Side-chain changes in an antibody Fv modelled against a VapC family toxin

The target was a type II toxin-antitoxin system VapC family toxin from Cyanophyceae: MTLDYVLDSNIFILLFNDQLDEPIPEGRLGFSVITEIELLSFAGLSDEDGQLIRQQLQVLERLPLDEAVSERAIRLRRRFRLKTPDAIVVASALVADAVLLTNDQQLLGVEGLRARALKMREAR

The starting Fv had heavy (HC) and light (LC) chains, each numbered sequentially: VH: EVQLLESGGGLVQPGGSLRLSCAASGFTISDYNMAWVRQAPGKGLEWVSLLRADGGDTYYADSVKGRFTISRDNSKNTLFLQMNRLRVEDTAVYFCVRLSGKLFRRFDLWGRGTLVTVSS VL: DIQMTQSPSTLSASVGDRVTMTCRASQTILIQVAWYQQKPGKAPKLLIYQASNLHSGIPSRFSGSGSGTEFTLTISSLQPDDVATYYCQQSQGDYTFGLGTKVEIK

Backbone model:
């Protein structure tokens, strides 16, 4: 399986709220099970919006929390003191040999991770 | 009941200015992202500007940056587009538009439009 | 910039026909597509959002499909009230519209 990018929650939130100033890059796109949980579990989410999020995710590659991801996440937590959700997201990108799209400054700084922020719209 | 009504269009010379107004009724404009979309005669639709409900951030298409300013007056429930240094290519019907949805925003309510003609 | 190419530019069909029009994005836009109907002298009206979701109050003869780069609007049984120009729109990054498909009754 070849993936080009793994998107974390903050990129999806920016996309849904119309706050990106560049398109999502072309390629094969995936997301971690953690990202799915975070997008579908925030307080006040209507059933309609939840269905729309599921529709968006259905056309992307869902990355499972399997043994390879778990083992990598364990090492990441030990080395970088990442919270477990972040470690799983980073591990998913590493196992998939993909660039992590994220605007989270902590994740952008993880050694050995290819990570890229997307440009946000600038207010005038 | 729920509607948008634009006004302020007219004939103007190149280099001139106009201010468009959009009166909202049946809803509070400060609760929604609001936008302007234009359509040149015989042509398709082009997004012009957006004003966010939260925080009041503004965004502009490259073709109008630095010349146009979107704003609102909440006490009058009215959206504005100040258009400066107008060019012939700005000739269009200008629509006031509401964006709906917390996520997956879409242009769900359109005004009838107001015509701006930029000609010598 | 993401460009949206609509085809055909003009479509003639009879009342009751199934009509299909397409919109192609210059790069993948996932399912971030909306469709609008515009009658002469009138403002556009939202039909479909996020590729396939029917907006409230729109007749069920309208449907949308597609993902990635190719999207389709279908009218299952063309009615006289459906004579209009149809625009697709992407909302990934900016709000680029297609040039429209004009639907006529022959």
């Amino acid at each position: 399986m070849t993936l080009d990018y793994v998107l974390d929650s903050n990129i999806f939130i920016l996309l849904f709220n119309d706050q990106l100033d560049e398109p999502i890059p072309e390629g094969r796109l995936g997301f971690s099970v953690i990202t799915e949980i975070e997008l579908l579990s925030f307080a006040g989410l209507s059933d309609e919006d939840g269905q729309l999020i599921r529709q968006q995710l259905q056309v992307l590659e869902r990355l499972p929390l399997d043994e390879a991801v778990s083992e990598r996440a364990i090492r990441l937590r030990r080395r970088f003191r990442l919270k477990t959700p972040d470690a799983i997201v980073v591990a998913s990108a590493l196992v998939a040999d993909a660039v992590l799209l994220t605007n989270d400054q902590q994740l952008l700084g993880v050694e050995g991770l290819r990570a890229r922020a997307l440009k946000m719209r600038e207010a005038r | 009941e729920v509607q948008l009504l634009e006004s302020g269009g007219g004939l103007v010379q190149p280099g001139g200015s106009l201010r468009l107004s959009c009166a909202a009724s049946g809803f509070t404009i400060s609760d929604y992202n609001m936008a302007w979309v234009r359509q040149a005669p015989g042509k398709g639709l082009e997004w012009v500007s957006l004003l966010r409900a939260d925080g009041g951030d503004t965004y502009y298409a490259d073709s109008v940056k630095g010349r146009f300013t979107i704003s609102r007056d909440n006490s009058k429930n009215t959206l504005f587009l100040q258009m400066n240094r107008l060019r012939v290519e700005d000739t269009a019907v200008y629509f006031c538009v509401r964006l709906s949805g917390k996520l997956f925003r879409r242009f769900d309510l359109w005004g009838r439009g107001t015509l701006v003609t930029v000609s010598s | 910039d993401i460009q949206m190419t609509q085809s055909p530019s003009t479509l003639s069909a009879s009342v009751g026909d199934r009509v299909t029009m397409t919109c192609r994005a210059s790069q993948t836009i996932l399912i971030q597509v909306a469709w609008y109907q515009q009658k002469p002298g009138k403002a556009p009206k939202l039909l479909i959002y996020q590729a396939s979701n029917l907006h409230s109050g729109i007749p069920s003869r309208f449907s949308g499909s597609g993902s990635g780069t190719e999207f389709t609007l279908t009218i299952s049984s063309l009615q006289p009230d459906d004579v209009a120009t149809y625009y697709c729109q992407q909302s990934q990054g900016d709000y680029t519209f297609g040039l429209g498909t004009k639907v006529e009754i022959k």

All structures and binding effects described here were computed, not measured.

For the mutant with phenylalanine in place of HC Leu103, the interface was predicted to bind about as well as the starting baseline. The leucine, in CDR-H3, lay against target Phe16, Asp49 and Ile53. The ring kept these neighbours and also reached Asn17, Phe42 and Leu45, but the wider contact brought no evident gain, and leucine stayed.

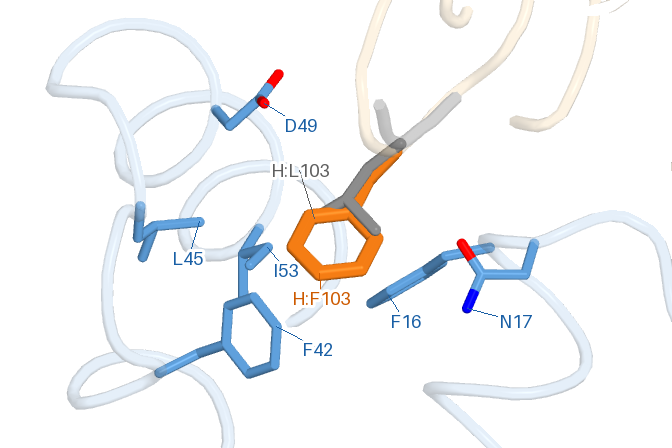
HC Leu103 to phenylalanine near target Phe16, Leu45, Asp49 and Ile53, with the old side chain gray, the new one orange and target residues blue. Throughout, dashed lines are the polar contacts of just the one model drawn; the description keeps to bonds found in a majority of the models.

Tyrosine in place of LC Ile31, with aspartate in place of LC Gln92, was likely a large setback. The isoleucine had rested on target Gln55, Gln56 and Val59, and the glutamine on Leu15. The mutant could not be placed reliably on the target. Added bulk or added charge may have been responsible, but the changes were not separated.

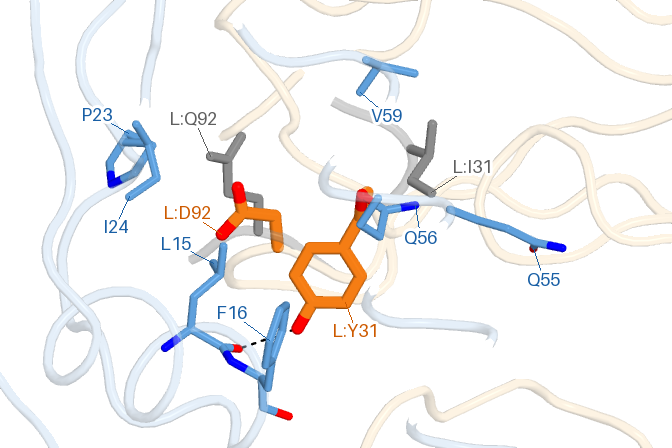
LC Ile31 to tyrosine and LC Gln92 to aspartate, with target Leu15, Gln55, Gln56 and Val59.

The predicted effect on binding of asparagine in place of LC Gln92 was a large improvement. This CDR-L3 residue left target Leu15 for Pro23 and Ile24 and hydrogen-bonded to the Ile24 backbone. LC Leu30 also gained contact with Ile24, and LC Gln32 with Leu15. The shorter amide apparently suited the backbone of this target loop, and the mutant became the baseline.

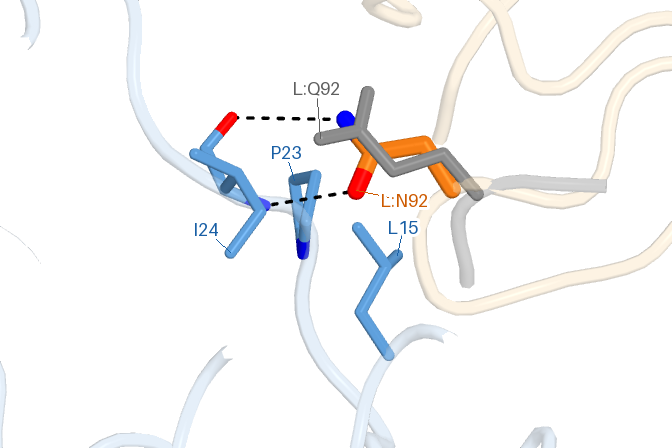
LC Gln92 to asparagine, with target Leu15, Pro23 and Ile24.

The mutant with lysine in place of LC Thr28 was predicted to bind less strongly. The lysine in CDR-L1 still touched target Glu26, but formed no salt bridge and lost the threonine's backbone hydrogen bond. LC Asn92 also lost its bond to Ile24. New bonds elsewhere, including one from HC Arg105 to target Asp18, seemingly did not compensate, so threonine stayed.

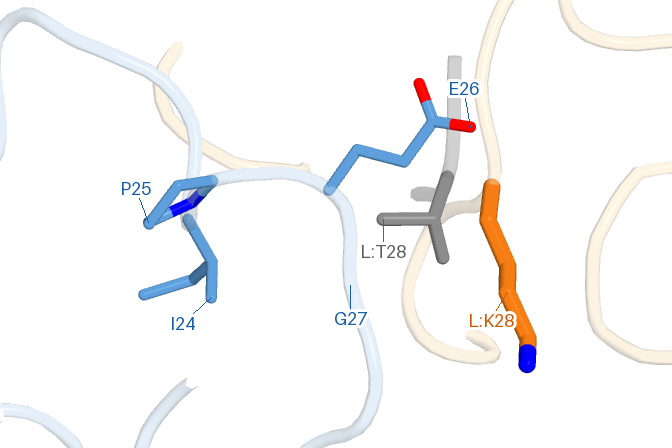
LC Thr28 to lysine beside target Ile24, Pro25 and Glu26.

With arginine in place of LC Gln32, the interface was predicted to bind better. The glutamine had touched target Leu15 and hydrogen-bonded to Gln56. Arginine gave up that bond but kept Leu15, bonded to its backbone and formed a salt bridge with Asp18. Its reach and positive charge plausibly outweighed the loss of contact between HC Tyr60 and target Arg124. The change joined the baseline.

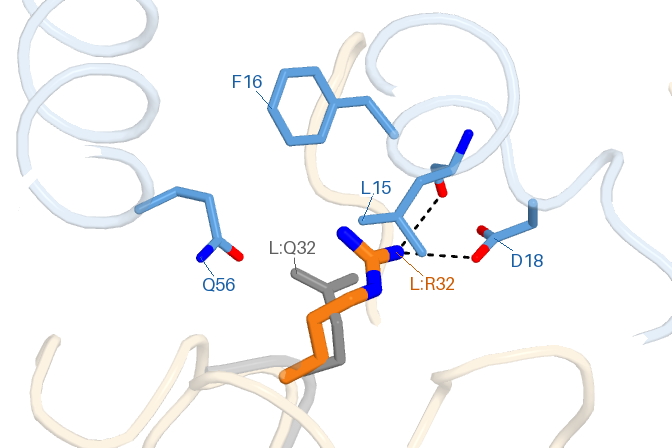
LC Gln32 to arginine, with target Leu15, Asp18 and Gln56.

Arginine in place of LC Gln50 was likely a severe setback. The glutamine, in CDR-L2, had bonded through its backbone to target Gln55, whereas the mutant yielded no trustworthy bound structure. A longer, charged side chain may have fitted poorly against this helix, and glutamine stayed.

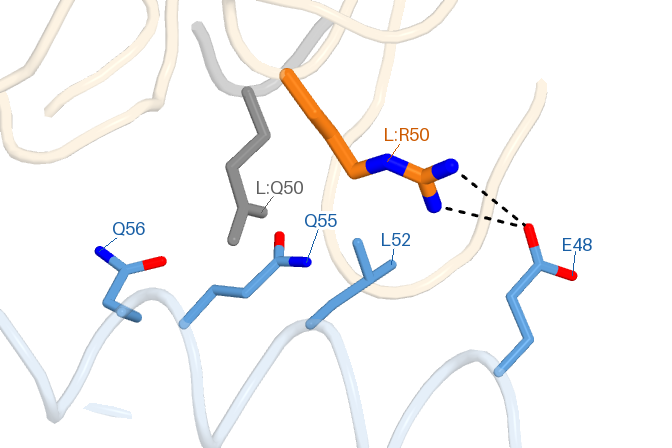
LC Gln50 to arginine near target Glu48, Leu52, Gln55 and Gln56.

Tyrosine in place of HC Lys102, with alanine in place of LC Leu30, sharply reduced predicted binding. The lysine had only grazed target Asn17 and Asp49, while the leucine lay against Ile24 and Gln56. No dependable binding geometry emerged. Removing the leucine's hydrophobic surface was a plausible cause, although the tyrosine could not be excluded.

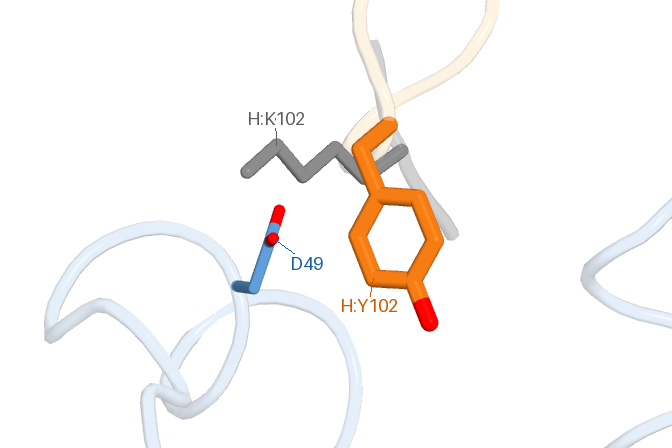
HC Lys102 to tyrosine near target Asp49, with the mutant laid onto the earlier design's pose.

The mutant with isoleucine in place of LC Leu30 was expected to bind less strongly. Its contacts moved from target Ile24 and Gln56 to Leu29 and Leu60. LC Arg32 gained a bond to Gln56, but HC Phe104 lost contact with target Phe16, Leu52 and Ile53. Since the two side chains are similarly hydrophobic, shape presumably mattered, and leucine stayed.

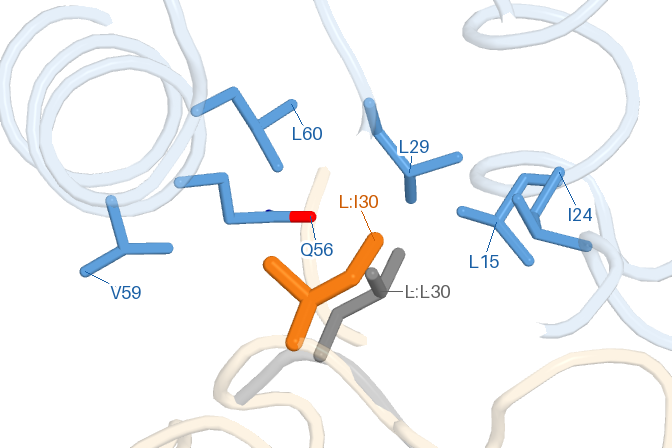
LC Leu30 to isoleucine among target Ile24, Leu29, Gln56 and Leu60.

With phenylalanine in place of both HC Leu103 and LC Tyr95, the interface was predicted to bind better. HC Phe103 added target Leu45 to the leucine's contacts, and LC Phe95 lay against Asp18 as the tyrosine had. HC Phe104 lost its contacts here too, so that loss did not track the outcome. The HC change had been neutral on an earlier baseline and the LC change was never tested alone, so neither could be credited individually. Both were carried forward.

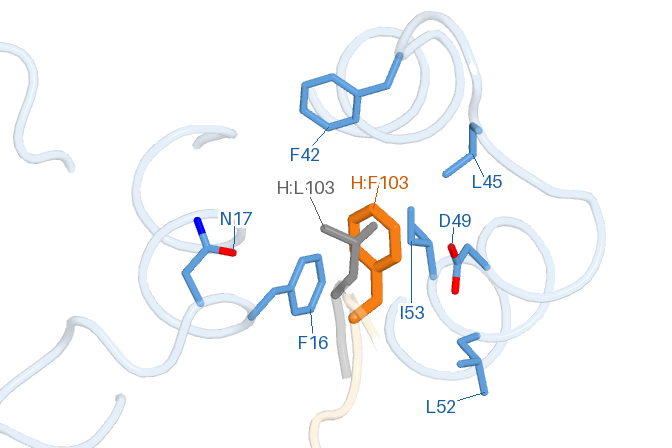
HC Leu103 to phenylalanine, with target Phe16, Leu45, Asp49 and Ile53.

Glutamate in place of LC Gly93 was likely a major setback. The glycine backbone had hydrogen-bonded to target Arg121. Glutamate lost this bond and only brushed Asp18 and Asp21, while HC Arg105 lost its bonds to target Phe16 and Asn17. Repulsion from the acidic loop, or loss of glycine's backbone freedom, could explain the result. Glycine stayed.

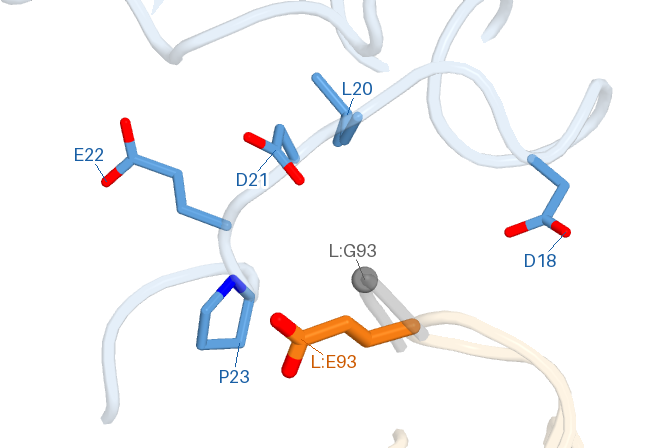
LC Gly93 to glutamate beside target Asp18, Asp21 and Glu22.

The modelled effect of serine in place of HC Arg106, with histidine in place of LC Tyr49, was a reduction in binding. Both original residues had engaged target Glu48, the arginine by a salt bridge and the framework tyrosine by a hydrogen bond. Neither shorter replacement did so, and histidine scarcely reached Leu52, where tyrosine had rested. LC Gln50 also lost bonds to this helix. Releasing Glu48 probably contributed, and the pair was not kept.

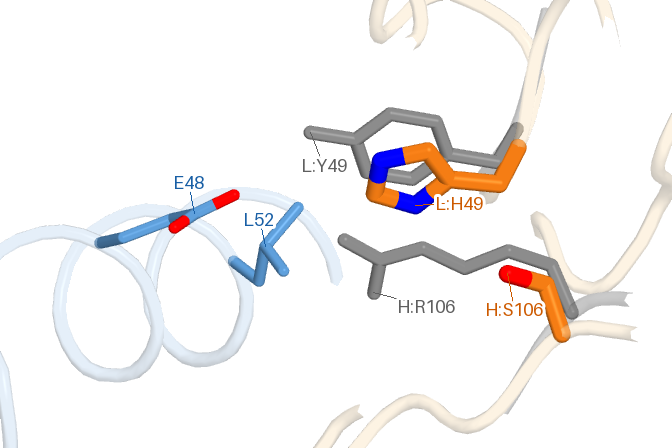
LC Tyr49 to histidine and HC Arg106 to serine, with target Glu48 and Leu52.

The mutant with aspartate in place of HC Gly56 and alanine in place of HC Arg106 was predicted to bind less strongly. The glycine had only skimmed target Arg124, and neither new residue held a persistent contact. The Glu48 salt bridge was again lost, suggesting that it mattered, though the arginine was never changed alone. The baseline was unchanged.

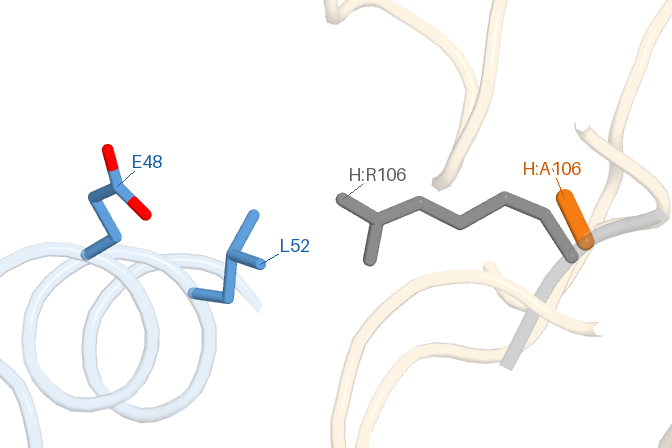
HC Arg106 to alanine near target Glu48 and Leu52.

With lysine in place of HC Arg52, the interface was predicted to bind much worse. This CDR-H2 residue kept its charge and its bond to the target Asn17 backbone, but no longer lay against Gln19. LC Gln27, Thr28 and Leu30 also lost contacts with target Ile24 or Glu26. Arginine's broad, flat guanidinium group may have helped seat the whole Fv, and it was retained.

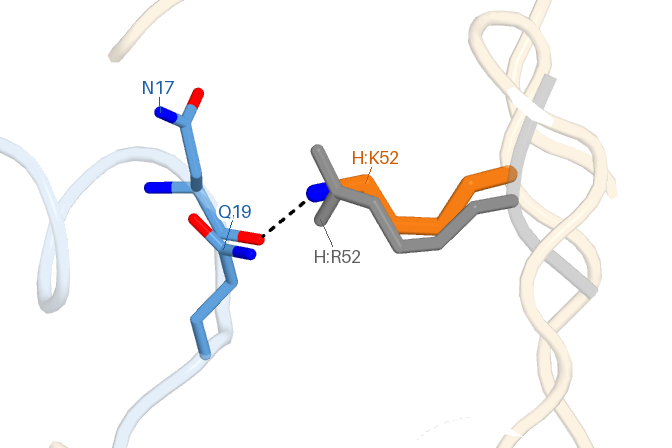
HC Arg52 to lysine, with target Asn17 and Gln19.

Arginine in place of HC Lys102 was likely a wash. The lysine made only marginal contact with target Phe16, Asn17 and Asp49, and the arginine likewise with Phe16, Phe42 and Asp49. Neither formed a salt bridge, and lysine stayed.

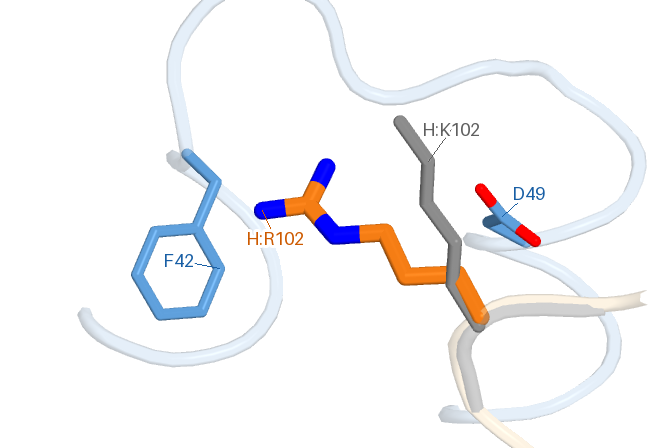
HC Lys102 to arginine near target Phe42 and Asp49.

The best design combined HC Phe103 with LC Arg32, Asn92 and Phe95. It had a confidently modelled interface and was predicted to bind far better than the starting Fv: VH: EVQLLESGGGLVQPGGSLRLSCAASGFTISDYNMAWVRQAPGKGLEWVSLLRADGGDTYYADSVKGRFTISRDNSKNTLFLQMNRLRVEDTAVYFCVRLSGKFFRRFDLWGRGTLVTVSS VL: DIQMTQSPSTLSASVGDRVTMTCRASQTILIRVAWYQQKPGKAPKLLIYQASNLHSGIPSRFSGSGSGTEFTLTISSLQPDDVATYYCQQSNGDFTFGLGTKVEIK

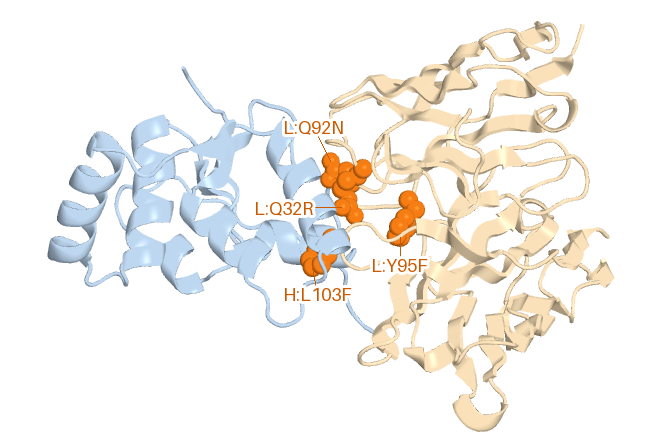
The final complex, with the target pale blue, the binder pale orange and side chains that differ from the start as orange spheres.

The predictions favored a binder that met the target's loop backbone and acidic residues with well-placed polar groups. These were a short amide at LC 92 for Ile24, arginine at LC 32 for Asp18 and arginine at HC 52 for Asn17 and Gln19. Target Glu48 was probably best served by HC Arg106 and LC Tyr49 together.

They also favored leucine at LC 30 against target Ile24, and a large hydrophobic residue at HC 103 against Phe16 and Ile53, with phenylalanine preferred only alongside LC Phe95. The target helix bearing Gln55 was held by LC Ile31 and neutral polar CDR-L2 residues. The predictions disfavored glutamate in place of LC Gly93 beside the acidic loop, lysine at LC 28 and arginine at LC 50. Even conservative changes were unfavorable at HC 52 and LC 30.